Antibody Fv designs against the MG101 HTH domain

The target is the gntR-type HTH domain of MG101, an uncharacterized transcriptional regulator from Mycoplasma genitalium.

Target sequence (residues named without a prefix): AKKNQIIYRYIILKIQSFEWPANTRIFSERQLEIRFNSSRSQIRSVLATLLNKNIIRYTKNTPGYFVCKD

Starting Fv (heavy chain H: and light chain L:, each numbered sequentially): VH: QVQLVQSGAEVKKPGSSVKVSCKASGGTLLGYAIHWVRQAPGQGLEWMGEIISGFGYIDYNQRFKGRVTITADESTSTAYMELSSLRSEDTAVYYCAREHARYGHLYIDIWGQGTLVTVSS VL: DIVMTQTPLSLSVTPGQPASISCRSSQSLVRSDGNIYLHWYLQKPGQSPQLLIYEGSNRASGVPDRFSGSGSGTDFTLKISRVEAEDVGVYYCMQHSQSPYTFGQGTKLEIK

Backbone model:
């Protein structure tokens, strides 16, 4: 099974279910590594995909990944 | 308000298997890590493994040498732990527990009531 | 496996007096994101474990403020500022940093 797909679907579910509401901080890269027993490069690949799709956003002011508005 | 309700106590013979259920009431298991932890009489806590329901993610403590199988059924909000090739040392209370994963926090907070499994001849 | 070592293993305390329980891990439980992957649980007689402190120092909902957690790296402490009769039970630290997740041996707290 492709761990990237599992991680991607997990994040999508959390956002769609509103467990992770719009404009709130998601798990850190390290938290995702722990949660899925995964590598840094694997997590960053999934996050890059989510960033490119405008599902999440990285902020300069409060470093971290956040759920995009709506 | 989520409660984890486990199946009742079991008495088993050595060499057999036991399957303990853990049902979420007042909530869902979908997308939550469900952990299994056991406690032999008078002993401490031993982590057995975890599953994230609906995602095919399972992680086992290798100390059980493939004797443990953890599954979940999303339609009934129930997780299961099956332990095979039972030995007297497997006599313990078996707990399920649900992991919190909101707002950037990760910890186990909700525990089932425990299921006593007694292995005796 | 990360080994978790608690001291003392047994503690007998007069009501109203403070108590302190130490937990030491074989590897750091503080990661590069600054998070602390250490939790404290109380198991009262005949009950399931219940969360007291998560992520090093955060009190779980409903936990009295006489309980506090502190520490960093490999050394962690749970403190009870004034022990009450309802605090009797076994206290466990747990690392949530690396699978397999592991618990300390437990510290049994009794009232003198």
């Amino acid at each position: 099974a492709k761990k990237n797909q599992i991680i991607y679907r997990y994040i999508i579910l959390k956002i769609q279910s509103f467990e992770w509401p719009a404009n709130t901080r998601i798990f850190s890269e390290r938290q995702l590594e722990i949660r899925f027993n995964s590598s840094r490069s694997q997590i960053r690949s999934v996050l890059a995909t989510l960033l490119n799709k405008n599902i999440i956003r990285y902020t300069k002011n409060t470093p971290g990944y956040f759920v995009c508005k709506d | 308000q989520v409660q984890l309700v486990q199946s009742g106590a079991e008495v088993k013979k050595p060499g057999s298997s036991v399957k303990v259920s853990c049902k979420a009431s007042g909530g869902t298991l979908l997308g939550y890590a469900i952990h299994w932890v056991r406690q032999a009489p008078g002993q401490g806590l031993e982590w057995m493994g975890e599953i994230i329901s609906g995602f095919g993610y399972i992680d086992y403590n290798q100390r059980f040498k493939g004797r443990v199988t953890i599954t979940a059924d999303e339609s009934t909000s129930t997780a299961y732990m099956e332990l095979s090739s039972l030995r007297s040392e497997d006599t313990a209370v078996y707990y399920c527990a649900r992991e919190h994963a909101r707002y950037g926090h990760l910890y186990i907070d909700i525990w089932g009531q425990g299921t006593l499994v007694t292995v005796s001849s | 496996d990360i080994v978790m070592t608690q001291t003392p293993l047994s503690l007998s305390v007069t009501p109203g007096q403070p108590a302190s329980i130490s937990c030491r891990s074989s590897q750091s439980l503080v990661r590069s994101d600054g998070n602390i992957y250490l939790h404290w649980y109380l198991q009262k007689p005949g009950q399931s474990p219940q969360l007291l402190i998560y992520e090093g120092s955060n009190r779980a909902s409903g936990v009295p403020d006489r309980f506090s957690g502190s520490g960093s790296g490999t050394d962690f402490t749970l403190k009870i500022s004034r022990v009450e009769a309802e605090d009797v039970g076994v206290y466990y630290c747990m690392q949530h940093s690396q699978s397999p997740y592991t618990f300390g041996q437990g510290t049994k707290l009794e009232i003198k």

All structures and binding effects here are computational predictions, and none comes from an experiment.

Problem 1. H:F55V in CDR-H2 with L:R31H in CDR-L1: good idea or bad idea for binding?

Solution. Good idea; predicted affinity rises sharply over the starting design. H:F55 lies against R9, Y10 and L13. Valine trades L13 for I6 and adds a backbone hydrogen bond to R9, while H:Y57 also reaches I6. L:H31 keeps the contact with R30 without placing another arginine beside it, which probably relieves repulsion. Either change, or both, could account for the gain. This design becomes the reference, the one that new changes are made on and compared with.

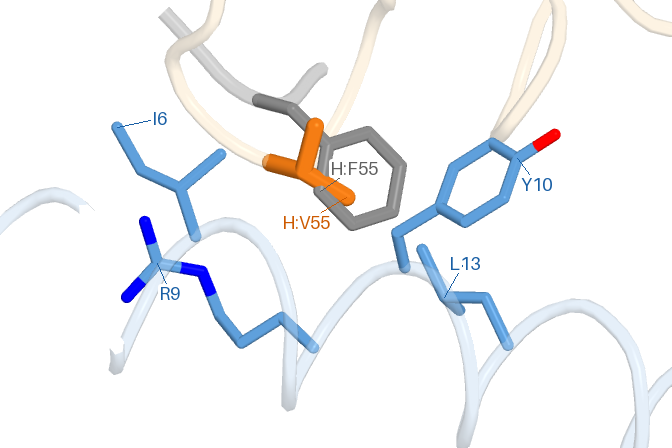
H:F55V, old side chain in gray and new in orange, with target residues I6, R9, Y10 and L13 in blue. In every panel, a dashed line is a polar contact in that particular model; only those that persist from model to model count as bonds in the text.

Problem 2. Would H:V55Y likely compromise the binder's hold on the target?

Solution. Yes, the predicted hold is far weaker. Tyrosine touches R9 and L13 but gives up I6, Y10 and the backbone bond to R9, and nearby H:I52 also leaves Y10. A large ring seems to fit this helical surface less well than compact valine, which stays.

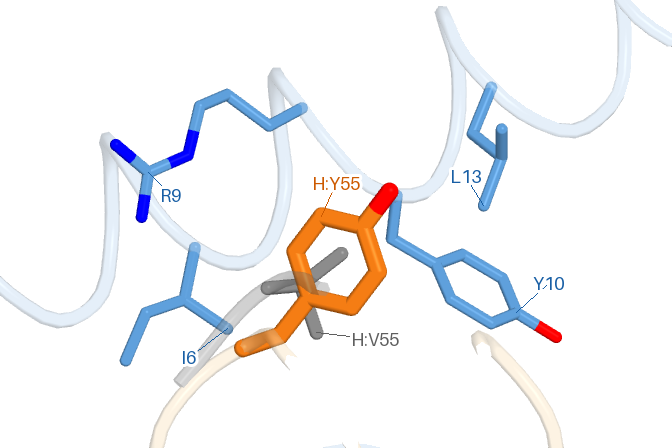
H:V55Y beside target residues I6, R9, Y10 and L13.

Problem 3. Does the H:Y57I design, changed in CDR-H2, gain or lose affinity?

Solution. It loses a great deal of predicted affinity. Tyrosine rests against I6 and F36, whereas isoleucine makes no lasting contact, and H:V55 lets go of R9. H:I58 picks up F36, but the aromatic ring's reach appears hard to replace. The reference keeps H:Y57.

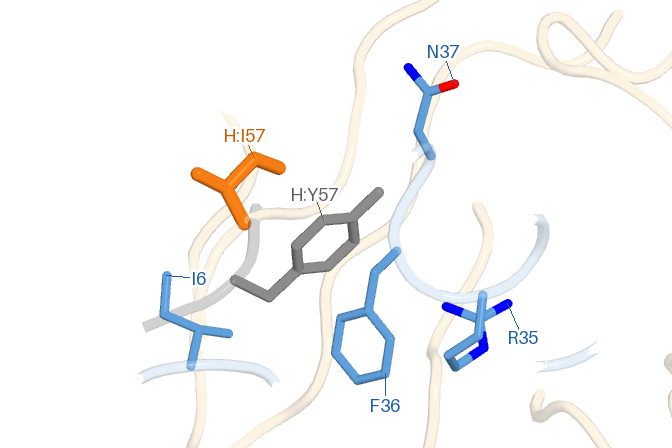
H:Y57I with target residues I6, R35, F36 and N37.

Problem 4. Briefly: L:S97L in CDR-L3 and binding?

Solution. It improves predicted binding. Serine only grazes I34, while leucine settles against it. Covering this hydrophobic helix residue plausibly outweighs the losses elsewhere, which include the hydrogen bond from L:D33 to S28. L:S97L joins the reference.

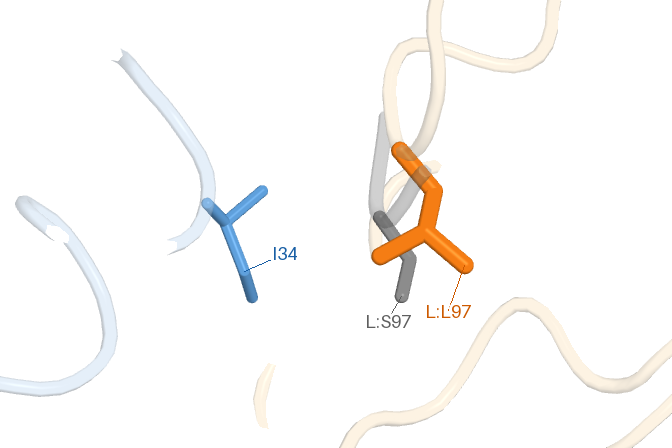
L:S97L next to target residue I34.

Problem 5. Is H:G31Q in CDR-H1 a good idea or a bad idea for binding?

Solution. Neither, really; predicted binding holds about steady. Glutamine preserves glycine's backbone hydrogen bond to K14 and adds contact with L13 and S17. However, H:I52 loses F36 and H:Y103 loses P21, so gains and losses may cancel. The reference retains glycine.

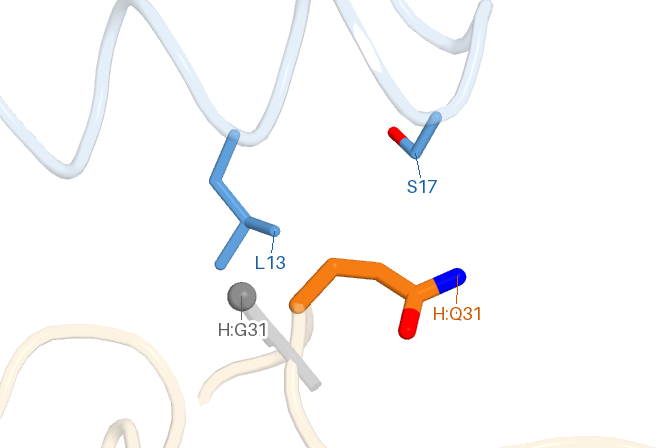
H:G31Q with target residues L13 and S17.

Problem 6. Is H:A101E in CDR-H3 likely to compromise the hold on the target?

Solution. Yes, and severely, according to the prediction. Glutamate keeps alanine's backbone bond to W20 and its contact with F27, adding a hydrogen bond to Y10 and a salt bridge with K14. These local gains do not explain the result. Accommodating the long side chain may disturb the loop, since H:Y103 leaves P21 and H:L106 leaves R35. The change is dropped.

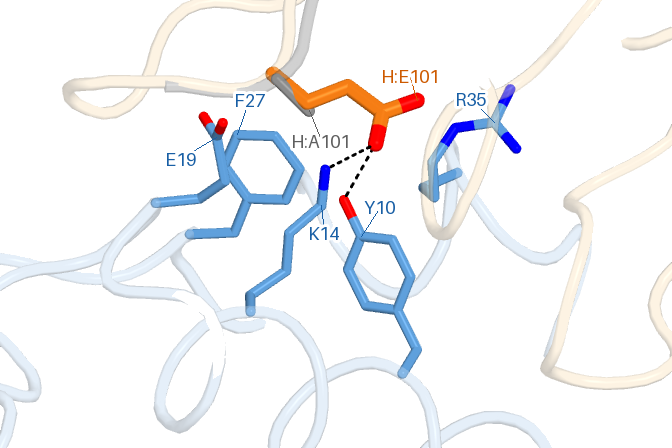
H:A101E among target residues Y10, K14, E19, F27 and R35.

Problem 7. Say whether the H:V55W design gains or loses affinity.

Solution. It is predicted to lose heavily. Valine fits against I6, R9 and Y10, but the tryptophan design cannot be placed reliably on the target, so its contacts are uncertain. Excess bulk is a reasonable guess, given the tyrosine result. Valine remains.

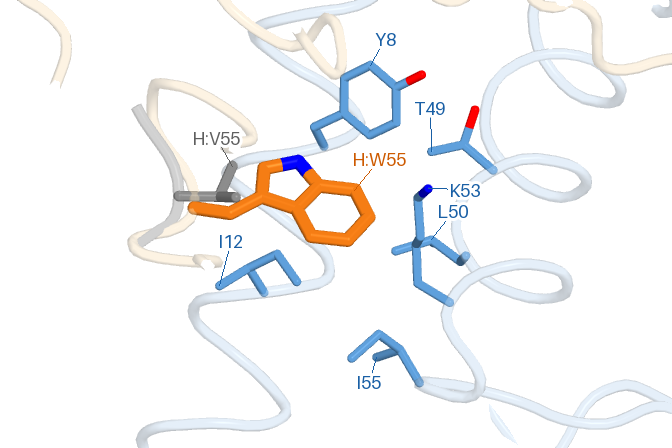
H:V55W, with the old binder overlaid on the new pose and target residues Y8, I12, T49, L50, K53 and I55 drawn.

Problem 8. In brief, what does L:H96Y in CDR-L3 do to binding?

Solution. It impairs predicted binding. Histidine has no stable contact with the target, and tyrosine merely brushes R35. Meanwhile L:H31 and L:D33 both lose their packing against R30, suggesting an indirect cost through CDR-L1. The reference is unchanged.

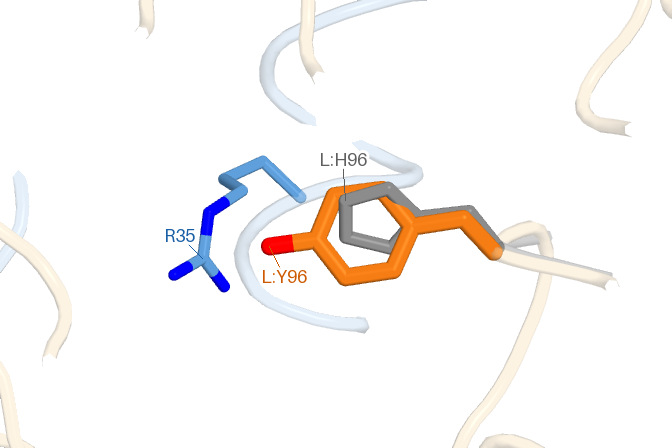
L:H96Y near target residue R35.

Problem 9. H:A101D: good idea or bad idea for binding?

Solution. A modestly good idea; predicted affinity rises slightly. Aspartate retains alanine's contacts with W20 and F27, and adds hydrogen bonds to Y10 and W20 and a salt bridge with K14. H:G104 also gains a backbone-to-backbone bond with R25. Glutamate offers the same charge and fares badly, so the shorter side chain probably reaches these partners in a way that better suits the loop. H:A101D is carried forward.

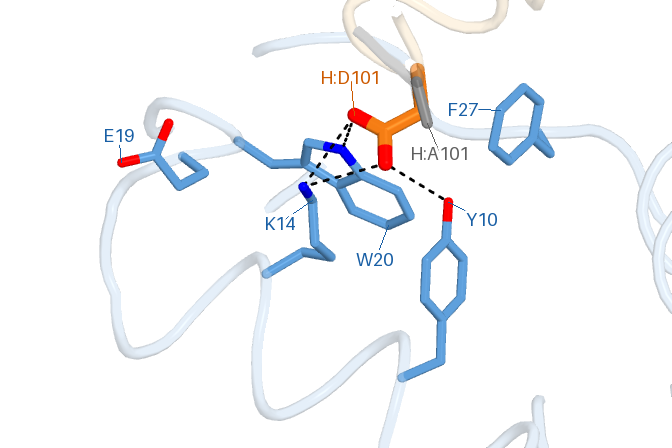
H:A101D among target residues Y10, K14, E19, W20 and F27.

Problem 10. Would H:G31A likely compromise the binder's hold?

Solution. Yes, the modelled hold weakens. Alanine touches L13 and K14 but lacks glycine's backbone bond to K14, and CDR-H3 loses polar links, including the H:R102 salt bridge with E19. Glutamine keeps the K14 bond and is tolerated in an earlier reference, so that bond may matter more than size. Glycine stays.

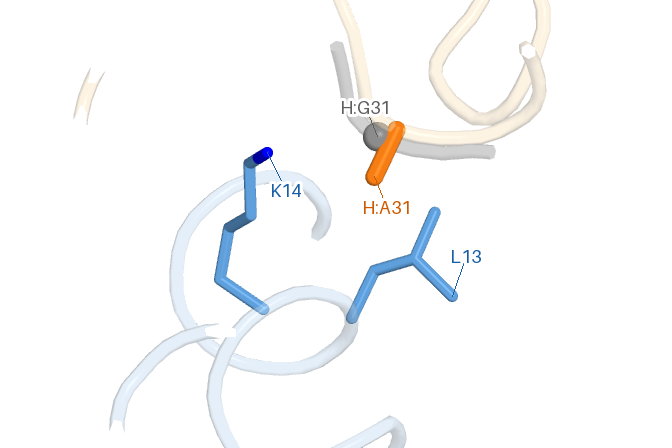
H:G31A beside target residues L13 and K14.

Problem 11. Does a design with H:Y32E in CDR-H1 and H:S53Y in CDR-H2 gain or lose affinity?

Solution. It loses predicted affinity. H:Y32 lies against E19 and hydrogen-bonds to it. Glutamate instead pairs with K14, but brings its negative charge close to E19, a likely penalty. At H:53, serine and tyrosine alike only skim L13. The two effects cannot be separated, and neither change is kept.

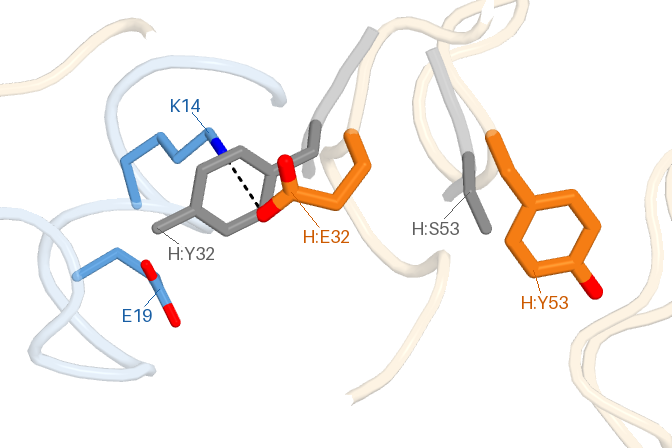
H:Y32E and H:S53Y with target residues K14 and E19.

Problem 12. Briefly: H:E99Y plus H:Y103T, both in CDR-H3, and binding?

Solution. Together they greatly impair predicted binding. Tyrosine at H:99 forfeits the salt bridge with R35 and finds no steady partner. Threonine at H:103 gives up T24 for glancing contact with W20 and F27. Lost charge pairing and lost packing could both contribute, and the reference stands.

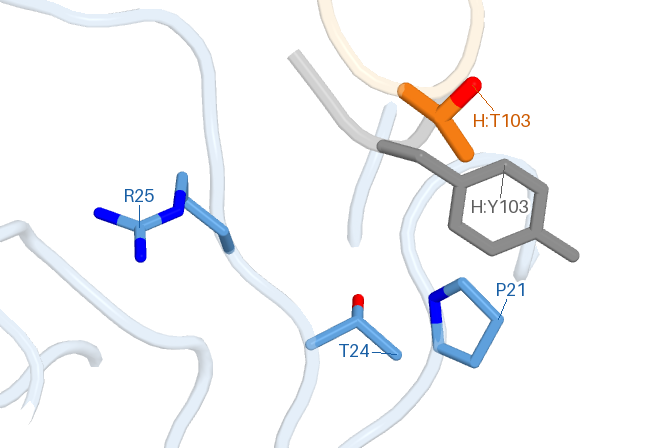
H:Y103T with target residues P21, T24 and R25.

Problem 13. Is L:N35Y in CDR-L1 a good idea or a bad idea?

Solution. Neither; computed binding stays about the same. Asparagine and tyrosine both lean on Q31, so the ring brings no new partner, and L:H31 loses a hydrogen bond to R30 with little apparent effect. The reference keeps asparagine.

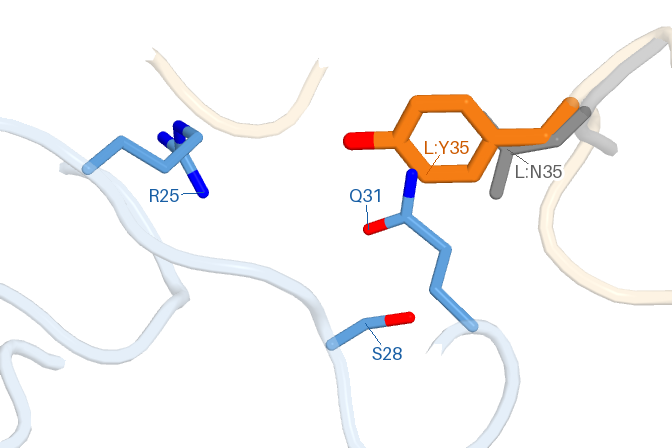
L:N35Y near target residues R25, S28 and Q31.

Problem 14. Would H:G104D in CDR-H3 likely compromise the hold on the target?

Solution. Yes, the expected hold is much weaker. Glycine's backbone bonds to both R25 and Q31, and aspartate keeps only the Q31 bond. H:D101 also loses hydrogen bonds to Y10 and W20 and its contact with F27. Having no side chain probably lets glycine lie close to the target's loop, and it stays in the reference.

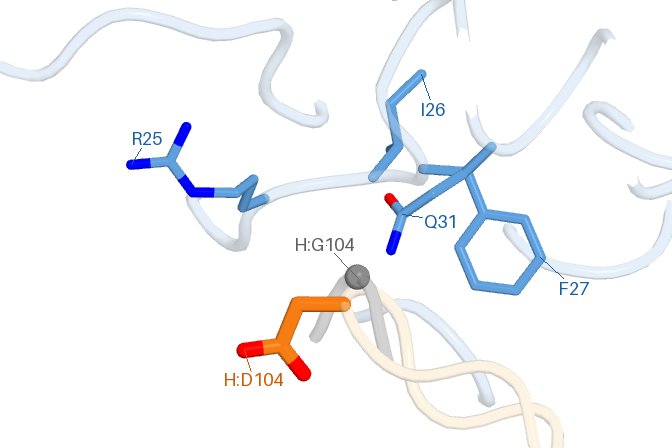
H:G104D beside target residues R25, I26, F27 and Q31.

Problem 15. Say whether the design combining H:D101I and H:G104V gains or loses affinity.

Solution. It loses predicted affinity by a wide margin. Isoleucine touches K14 and F27 but makes none of aspartate's hydrogen bonds or its salt bridge. Valine keeps the Q31 bond, yet rests against R25 instead of bonding to its backbone. Nonpolar contact seems a poor substitute for this polar network, though each change's share is unknown. Neither is kept.

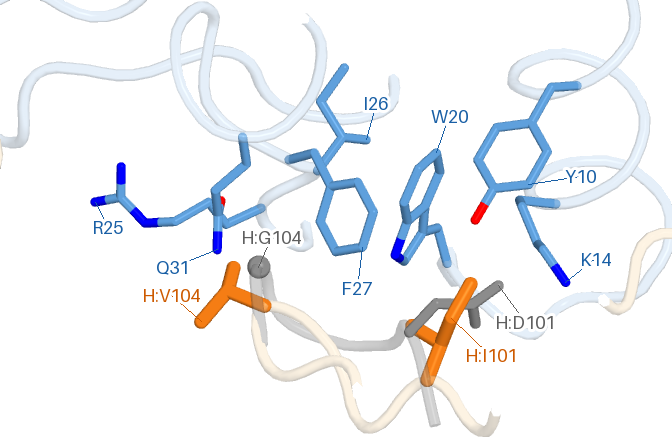
H:D101I and H:G104V with target residues Y10, K14, W20, R25, I26, F27 and Q31.

The best design overall is design 9, which carries H:F55V, H:A101D, L:R31H and L:S97L. It is predicted to bind far better than the start, and its interface is modelled with confidence.

Final sequence: VH: QVQLVQSGAEVKKPGSSVKVSCKASGGTLLGYAIHWVRQAPGQGLEWMGEIISGVGYIDYNQRFKGRVTITADESTSTAYMELSSLRSEDTAVYYCAREHDRYGHLYIDIWGQGTLVTVSS VL: DIVMTQTPLSLSVTPGQPASISCRSSQSLVHSDGNIYLHWYLQKPGQSPQLLIYEGSNRASGVPDRFSGSGSGTDFTLKISRVEAEDVGVYYCMQHLQSPYTFGQGTKLEIK

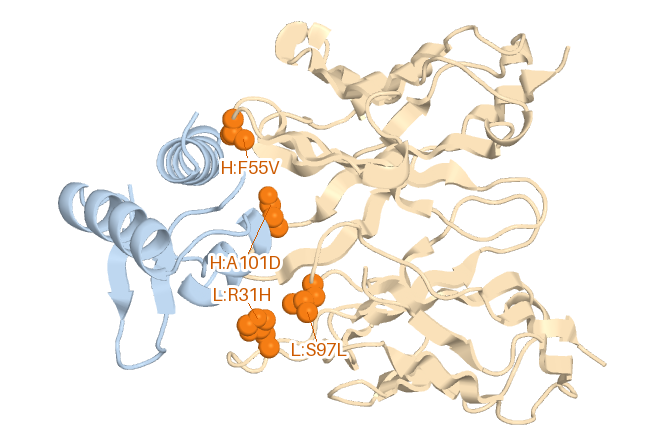
The whole final complex, target in pale blue and binder in pale orange, with side chains that differ from the start as orange spheres.

Against the target's helices, the predictions favor hydrophobic side chains of matched size: compact valine at H:55 by R9 and Y10, an aromatic ring at H:57 over I6 and F36, and leucine at L:97 on I34. The favored design also complements the target's charges. H:E50 and H:E99 pair with R35, H:R102 and the neutral donor H:Y32 engage E19, and histidine rather than arginine at L:31 faces R30. At H:101, aspartate has a slight edge over alanine, linking Y10, K14 and W20. Glycine at H:104 bonds through its backbone to R25 and Q31, while H:31 does best with a residue that preserves its backbone bond to K14.

The predictions argue against large rings at H:55, tyrosine at L:96, glutamate at H:101 and replacing H:G104. More tentatively, since the evidence comes from paired changes, they discourage like charges beside E19 or R30 and giving up a salt bridge to R35. They favor an added contact mainly when the surrounding loops can keep most of their own.